# Nanobody design against a stress-response A/B barrel protein

The target is a stress-response A/B barrel domain-containing protein from leotiomyceta.

Target sequence: MVVYHIVLLQVKSGASPENVKNAISNIETLKDTCLHRDTGAPYMLSSVGGRDNSLEGLQNGITHVIVEQFHSEEDRQYYLKHEEGHKNFVKGLAGLVDKVQIVGFTPGVF

Starting nanobody, numbered sequentially along the chain: QVQLVESGGGLVQAGDSLRLACAASGITSSIYIMGWFRQAPGKEREYIARIILYLDKAYYADSVKGRYTISRDNAKNTAYLQMNSLKPEDTANYYCAALDERLRFERPYGWDYWGQGTQVTVSS

Structure prediction before any mutation:
């Protein structure tokens, strides 16, 4: 059953726009760089990110969003616990953000 | 609609080098990852290396890290595997594989296209 992992970031107001762009744009390659340990093949369905462009003014300080999609909860757990691509992404955010908020869901589960 | 053909296998001695090639043909415009696997007799197929074409970035299994290099020819639809400091344990059938971006949401855990393999035998 497909699961989502959503990372909401408040980027520091003084952070370099180039560094922020590089850190966030690298997320979009994770779906290709992260391999399933048993098959040697990619296991993420999607990995996208971008700057908030909402119109309601209800972003509550969030500036950037990352959305990741996995084939299963098992794949999401492996990603969070063991995946080097995830560890390197987290390291790349060091010094760039004031706040990180993480949520996740399974489509249709309310 | 994609064919992969490996070449360059053979018999070598321990410590030698060998270069494998994988030529892709057919409708190749959506191939975005090419990789190499190997299978020794009586063992499961083992991932060795891959290259993500649009990044020109290579990744390796720990078993071959530092000894093998995957690359590609930008003008050709060909991936290469340079194998250095070969050991008898590297004896296997070597397979080329590829991933098609158009099939990302449809594939199970696996690769979309496979070659028939090329034998590498490393004697002591």
């Amino acid at each position: 059953m497909v699961v989502y992992h959503i990372v909401l970031l408040q980027v520091k107001s003084g952070a370099s726009p180039e560094n922020v762009k590089n850190a966030i744009s690298n997320i979009e390659t994770l779906k290709d760089t992260c391999l399933h340990r048993d098959t040697g093949a990619p296991y993420m369905l999607s990995s996208v990110g971008g700057r908030d462009n909402s119109l309601e003014g209800l972003q509550n300080g969030i500036t950037h969003v990352i959305v990741e999609q996995f084939h299963s909860e098992e794949d999401r757990q492996y990603y969070l616990k063991h995946e080097e691509g995830h560890k390197n992404f987290v390291k790349g955010l060091a010094g760039l953000v004031d706040k990180v908020q993480i949520v996740g869901f399974t489509p249709g589960v309310f | 609609q994609v064919q992969l053909v490996e070449s360059g296998g053979g018999l070598v001695q321990a410590g030698d080098s060998l270069r494998l090639a994988c030529a892709a043909s057919g409708i190749t415009s959506s191939i975005y990852i090419m990789g190499w696997f190997r299978q020794a007799p009586g063992k499961e197929r083992e991932y060795i290396a891959r290259i993500i074409l649009y990044l020109d970035k290579a990744y390796y299994a720990d078993s071959v890290k530092g000894r093998y290099t995957i690359s590609r020819d930008n003008a050709k639809n060909t991936a290469y595997l340079q194998m250095n400091s070969l050991k008898p344990e590297d004896t296997a059938n070597y397979y080329c594989a590829a991933l098609d971006e158009r099939l990302r949401f449809e594939r199970p855990y696996g690769w979309d296209y496979w070659g028939q393999g090329t034998q590498v035998t490393v004697s002591s």

All structures here are computed, and each gain or loss in binding is a prediction rather than a measurement.

## Mutant 1

Y54->S + Y109->R comes out behind the starting design in the prediction. In CDR2, Y54 lies against target T29 and D32 and hydrogen-bonds to D32, which the short serine only grazes. In CDR3, arginine forms salt bridges with target E74 and D75 but gives up the tyrosine's packing on Y43 and H71. Either lost ring could be responsible.

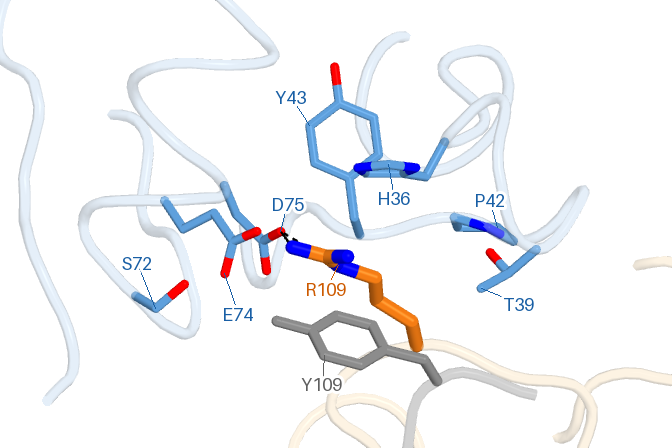
Y109->R near target H36, Y43, E74 and D75, with the old side chain gray, the new one orange and target residues blue. Dashes in these pictures mark polar contacts in a single prediction; the text counts only contacts that most of the models share.

## Mutant 2

Y59->K comes out level with the running best in the prediction. The CDR2 tyrosine rests on target T33, while lysine finds no lasting partner, suggesting that this contact contributes little. The starting design stays.

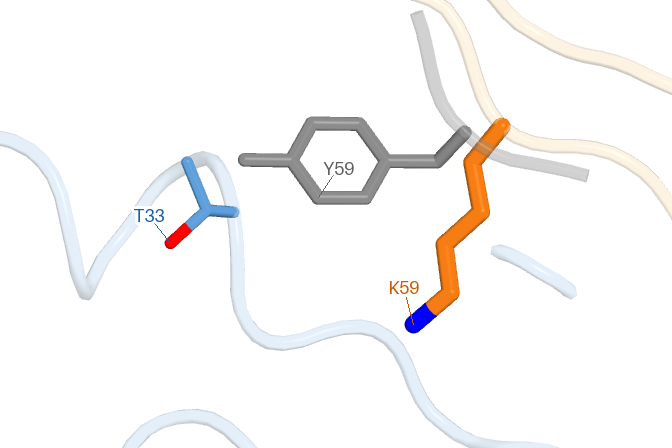
Y59->K beside target T33.

## Mutant 3

R50->L + I52->R falls far behind, with no reliable binding mode predicted. In CDR2, R50 hydrogen-bonds to the backbone of target T33 and packs against L35, while I52 covers D32 and T33. Leucine cannot donate that bond, and arginine may be too long for the isoleucine's place.

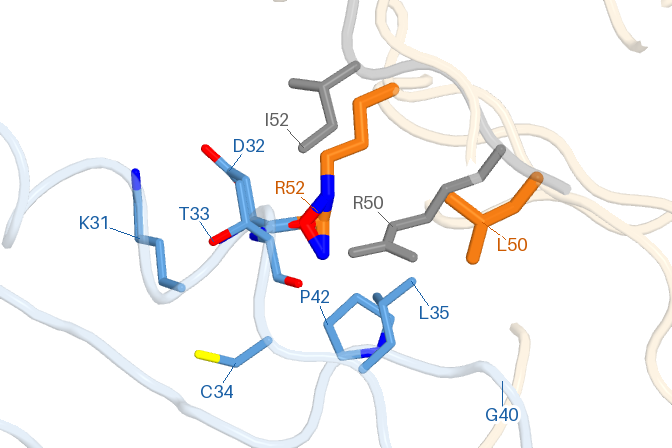
R50->L + I52->R near target D32, T33 and L35.

## Mutant 4

The prediction puts R50->S + I52->Y + R107->L far behind, and the complex is uncertain. Serine is probably too short to reach the target's T33 backbone, and tyrosine may crowd that helix. CDR3's R107 only brushes target H71, but its share of the loss cannot be separated.

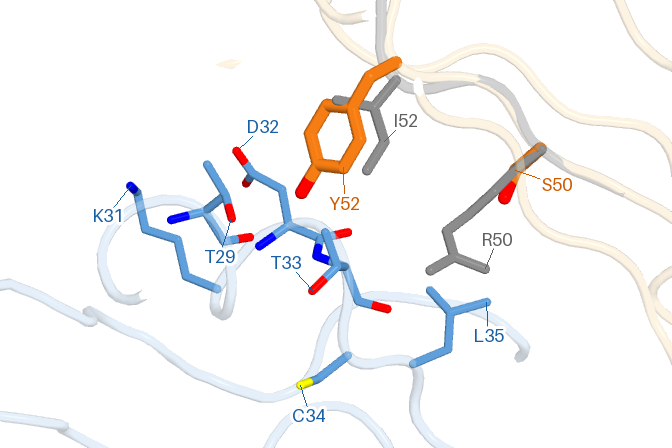
R50->S + I52->Y overlaid on the earlier pose, near target D32, T33 and L35.

## Mutant 5

Y54->F comes out far behind, without a dependable predicted pose. Phenylalanine keeps the ring but lacks the hydroxyl that bonds to target D32, so that bond probably matters. The contacts do not explain why mutant 1, which also loses it, suffers less.

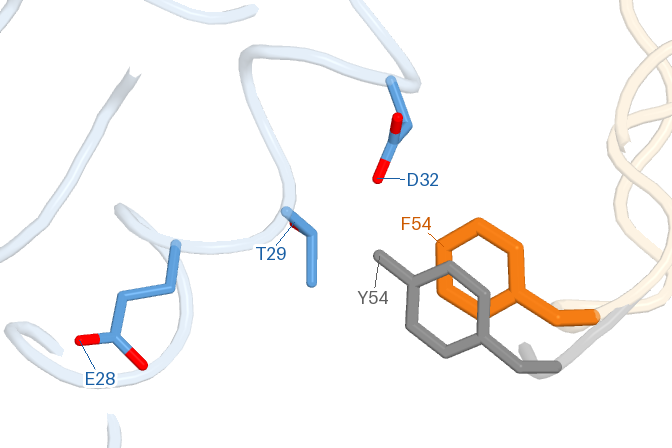
Y54->F near target E28, T29 and D32.

## Mutant 6

Y32->R + F105->R comes out ahead in the prediction and becomes the running best. In CDR3, R105 preserves the phenylalanine's packing on target L45 and adds a hydrogen bond to Q69, as suits a long side chain with a polar tip. In CDR1, R32 only skims target D32, where tyrosine packed, though their charges are complementary. Neither change is tested alone.

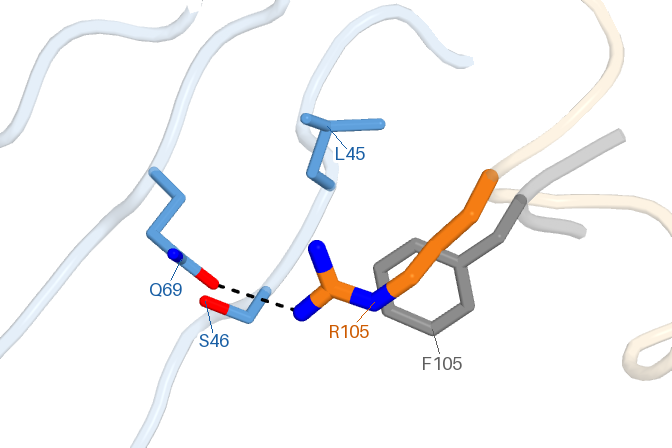
F105->R near target L45, S46 and Q69.

## Mutant 7

With I52->M + R105->D + G110->F, the design drops far behind in the prediction and has no trustworthy pose. Methionine replaces the branched side chain on target D32 and T33. Aspartate is poorly suited to R105's contacts with target L45 and Q69, and phenylalanine adds bulk where CDR3's G110 just meets target A41. Any of these could be at fault.

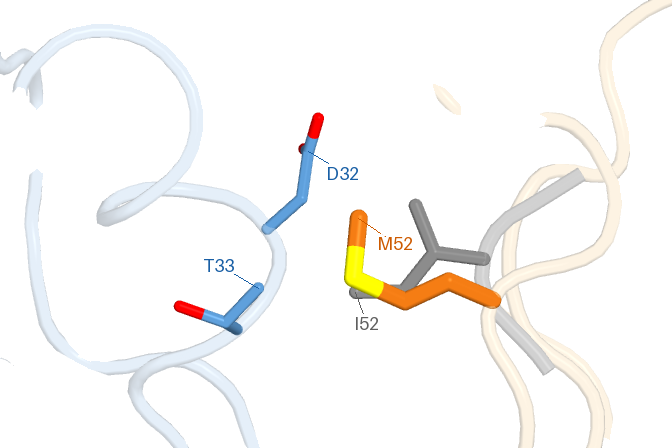
I52->M beside target D32 and T33.

## Mutant 8

Y109->H moves ahead in the prediction and is carried forward. Histidine keeps the tyrosine's packing on target Y43 and D75 and its hydrogen bond to D75. It adds packing on target H36 and T39 and a hydrogen bond to T39. A smaller ring with two polar nitrogens seems to fit this partly polar site better.

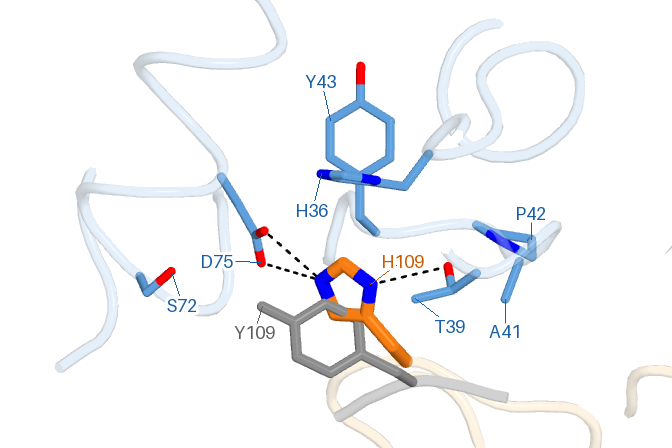
Y109->H among target H36, T39, Y43 and D75.

## Mutant 9

D56->N + G110->E lands far behind, with no convincing complex predicted. CDR2's D56 has no stable target contact to lose. The change at 110 brings bulk and negative charge beside target A41, just before the binder's W111, which grips the same target loop.

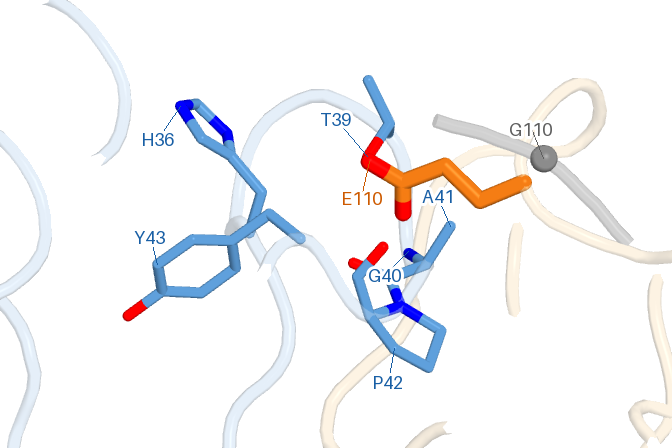
G110->E overlaid on the earlier pose, near target G40, A41 and P42.

## Mutant 10

T28->I + G110->E also comes out far behind, its predicted pose unreliable. Binder T28, in CDR1, makes no sustained contact with the target, so suspicion falls on the shared glutamate.

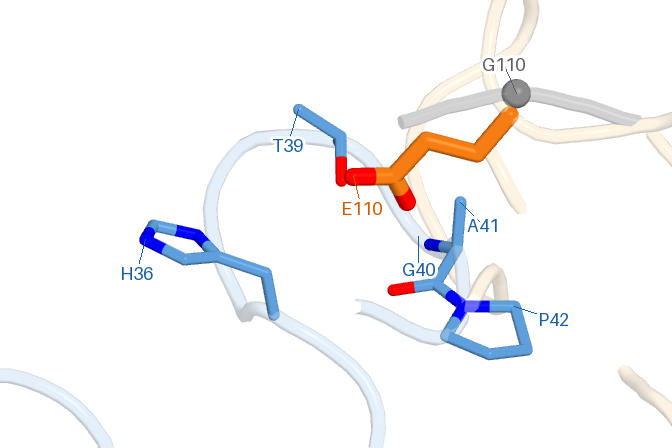
G110->E superposed on the earlier pose, by target H36, T39 and A41.

## Mutant 11

For S30->G + G110->E, the prediction is again far behind, with no credible placement. CDR1's S30 holds no steady contact either, and removing its side chain does not make room for a good result with E110.

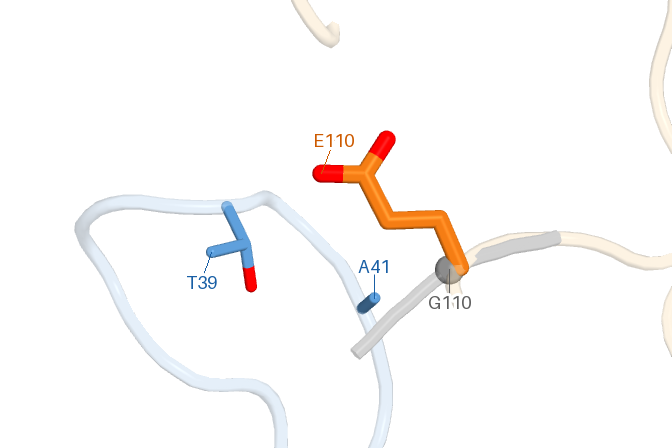
G110->E laid over the earlier pose, beside target T39 and A41.

## Mutant 12

G110->E alone falls far behind and leaves the predicted pose in doubt. This change is therefore enough to account for the previous three losses. In this version of CDR3, glycine's small size or backbone freedom may help seat H109 and W111.

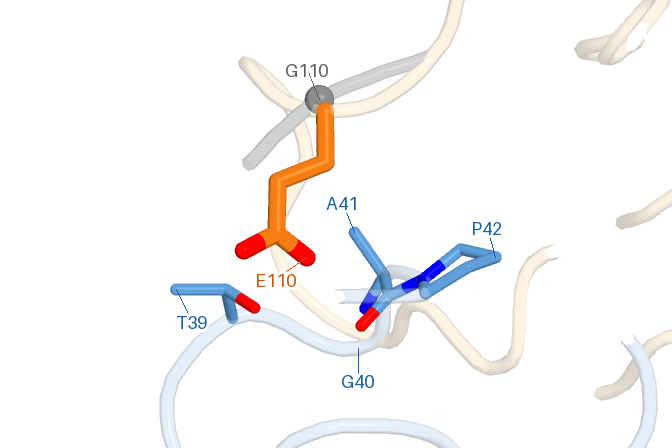
G110->E placed on the earlier pose, near target T39, G40, A41 and P42.

## Mutant 13

R50->F + W111->V comes out far behind in the prediction. Phenylalanine packs on target L35 and G40 but cannot make R50's bond to the T33 backbone. Valine loses the tryptophan's bond to the target's G40 backbone and its packing on A41. Binder Y59 picks up target L35, while framework Y47 leaves it and Y54 stops packing on target D32. Nonpolar contact apparently does not replace the two backbone bonds.

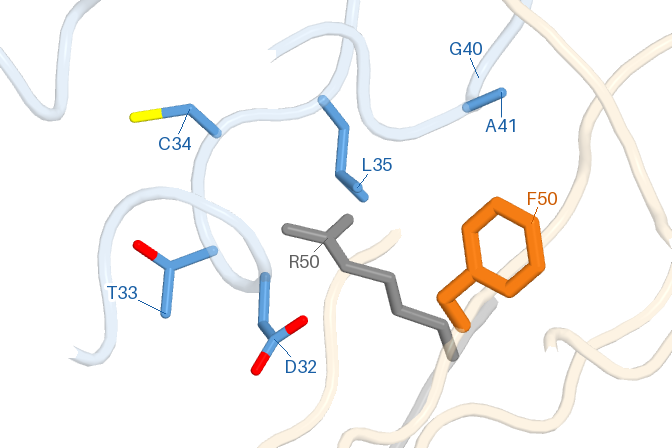
R50->F near target T33, L35 and G40.

## Mutant 14

L55->P + Y59->N trails the running best in the prediction. Proline loses the CDR2 leucine's contact with target T29, and asparagine touches L35 instead of T33. Binder F37 and W111 gain contacts with target T39, but Y47 leaves L35, and R50 and Y54 lose their hydrogen bonds to T33 and D32. Since position 59 tolerates lysine, distortion of CDR2 by proline is a plausible, unproven cause.

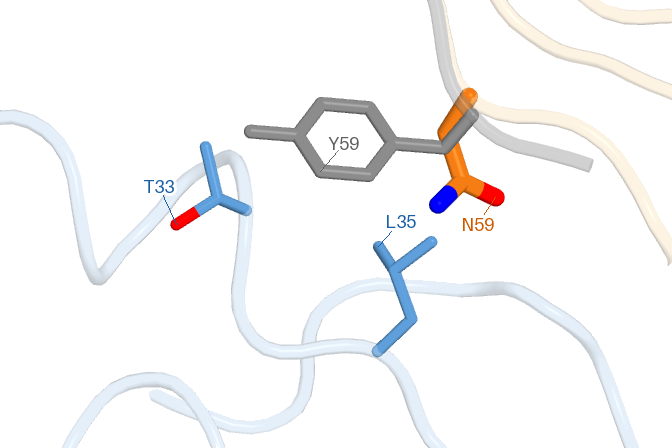
Y59->N beside target T33 and L35.

## Mutant 15

K57->L + E106->Q + G110->E comes out ahead in the prediction, and all three changes enter the running best. The new side chains touch little: CDR2's L57 grazes target T33, CDR3's Q106 stays free like its predecessor, and E110 skims target A41 and P42.

Other residues shift. Binder H109 gains a backbone-to-backbone hydrogen bond with target P42 and trades packing on H36 for H71. Binder Y47 moves from target L35 to T39, and R107 loses a backbone bond to H71. Removing the charge at 106 may let CDR3 accept one at 110, but no mutant separates this from K57->L.

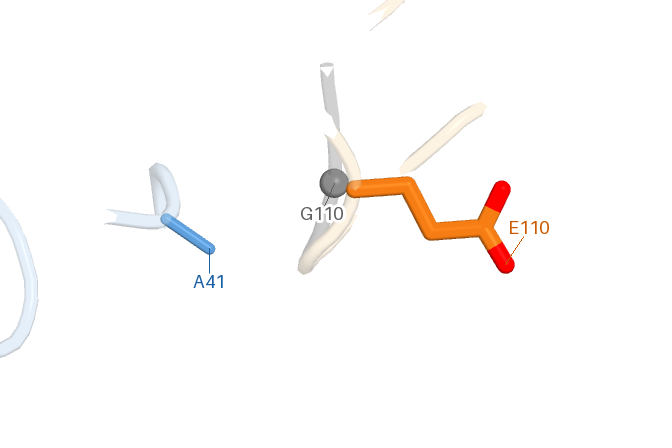
G110->E beside target A41.

## Mutant 16

Y59->I + R104->Q ends up far behind, with no secure pose predicted. CDR3's R104 forms a salt bridge with target D32, hydrogen-bonds to the backbones of K31 and M44, and packs on K31 and L45. Shorter, neutral glutamine is unlikely to sustain this network. That seems a likelier cause than altering Y59's contact with target T33.

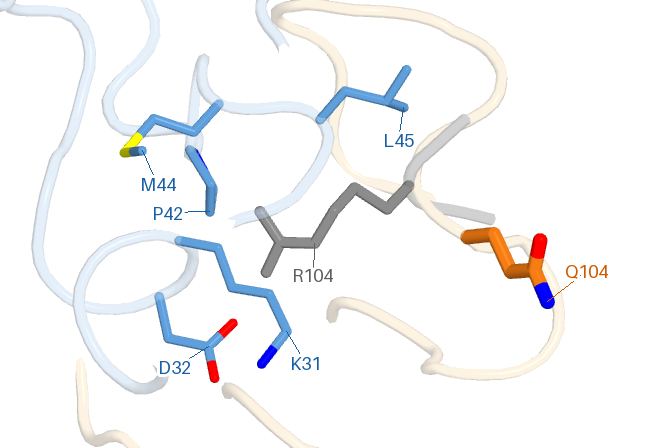
R104->Q near target K31, D32, M44 and L45.

## Mutant 17

R32->K comes out behind in the prediction. In the running best, binder R32 now forms a salt bridge with target D32, despite the like charge of nearby target K31. Lysine keeps the charge but holds no contact, suggesting that arginine's reach and broad tip matter.

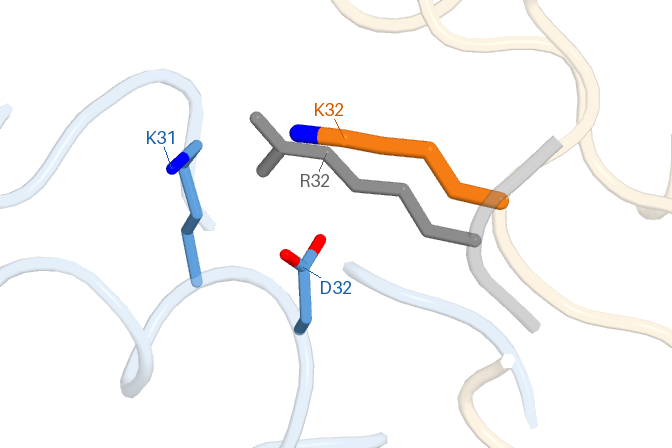
R32->K near target K31 and D32.

## What the target wants

The overall best is mutant 15, far ahead of the start in the prediction and with a confidently modelled interface. It carries Y32->R + K57->L + F105->R + E106->Q + Y109->H + G110->E.

Final sequence: QVQLVESGGGLVQAGDSLRLACAASGITSSIRIMGWFRQAPGKEREYIARIILYLDLAYYADSVKGRYTISRDNAKNTAYLQMNSLKPEDTANYYCAALDERLRRQRPHEWDYWGQGTQVTVSS

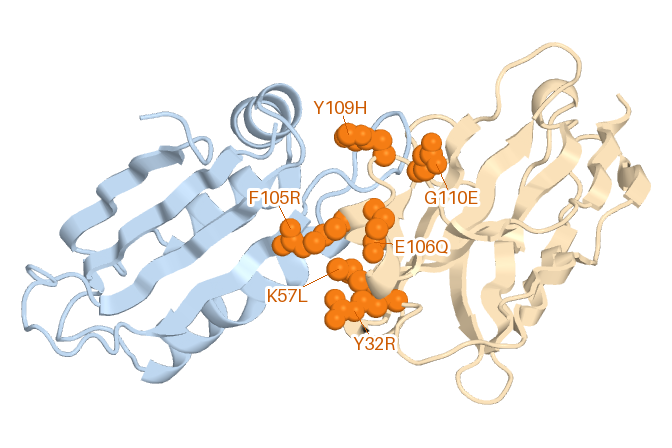
The final complex, with the target pale blue, the binder pale orange and side chains that differ from the start as orange spheres.

Along the target's T29 to T33 helix, the predictions favor arginines at binder 32 and 104 for salt bridges to D32, and tyrosine at 54 for a hydrogen bond to it. They also favor keeping R50 for the target's T33 backbone, with I52 and L55 as nonpolar cover, though these three are only changed alongside other residues.

On the target's loops and strands, the predictions favor tryptophan at binder 111 against G40 and A41, a compact polar ring at 109 by Y43 and D75, and arginine at 105 spanning L45 and Q69. Binder position 59 appears more forgiving.

The predictions argue against removing the hydroxyl at 54, replacing R32 with lysine, or trading the hydrogen-bonding side chains at 50, 104 and 111 for shorter or nonpolar ones. Glutamate at 110 is favored only together with L57 and Q106; without that pair, glycine fares far better.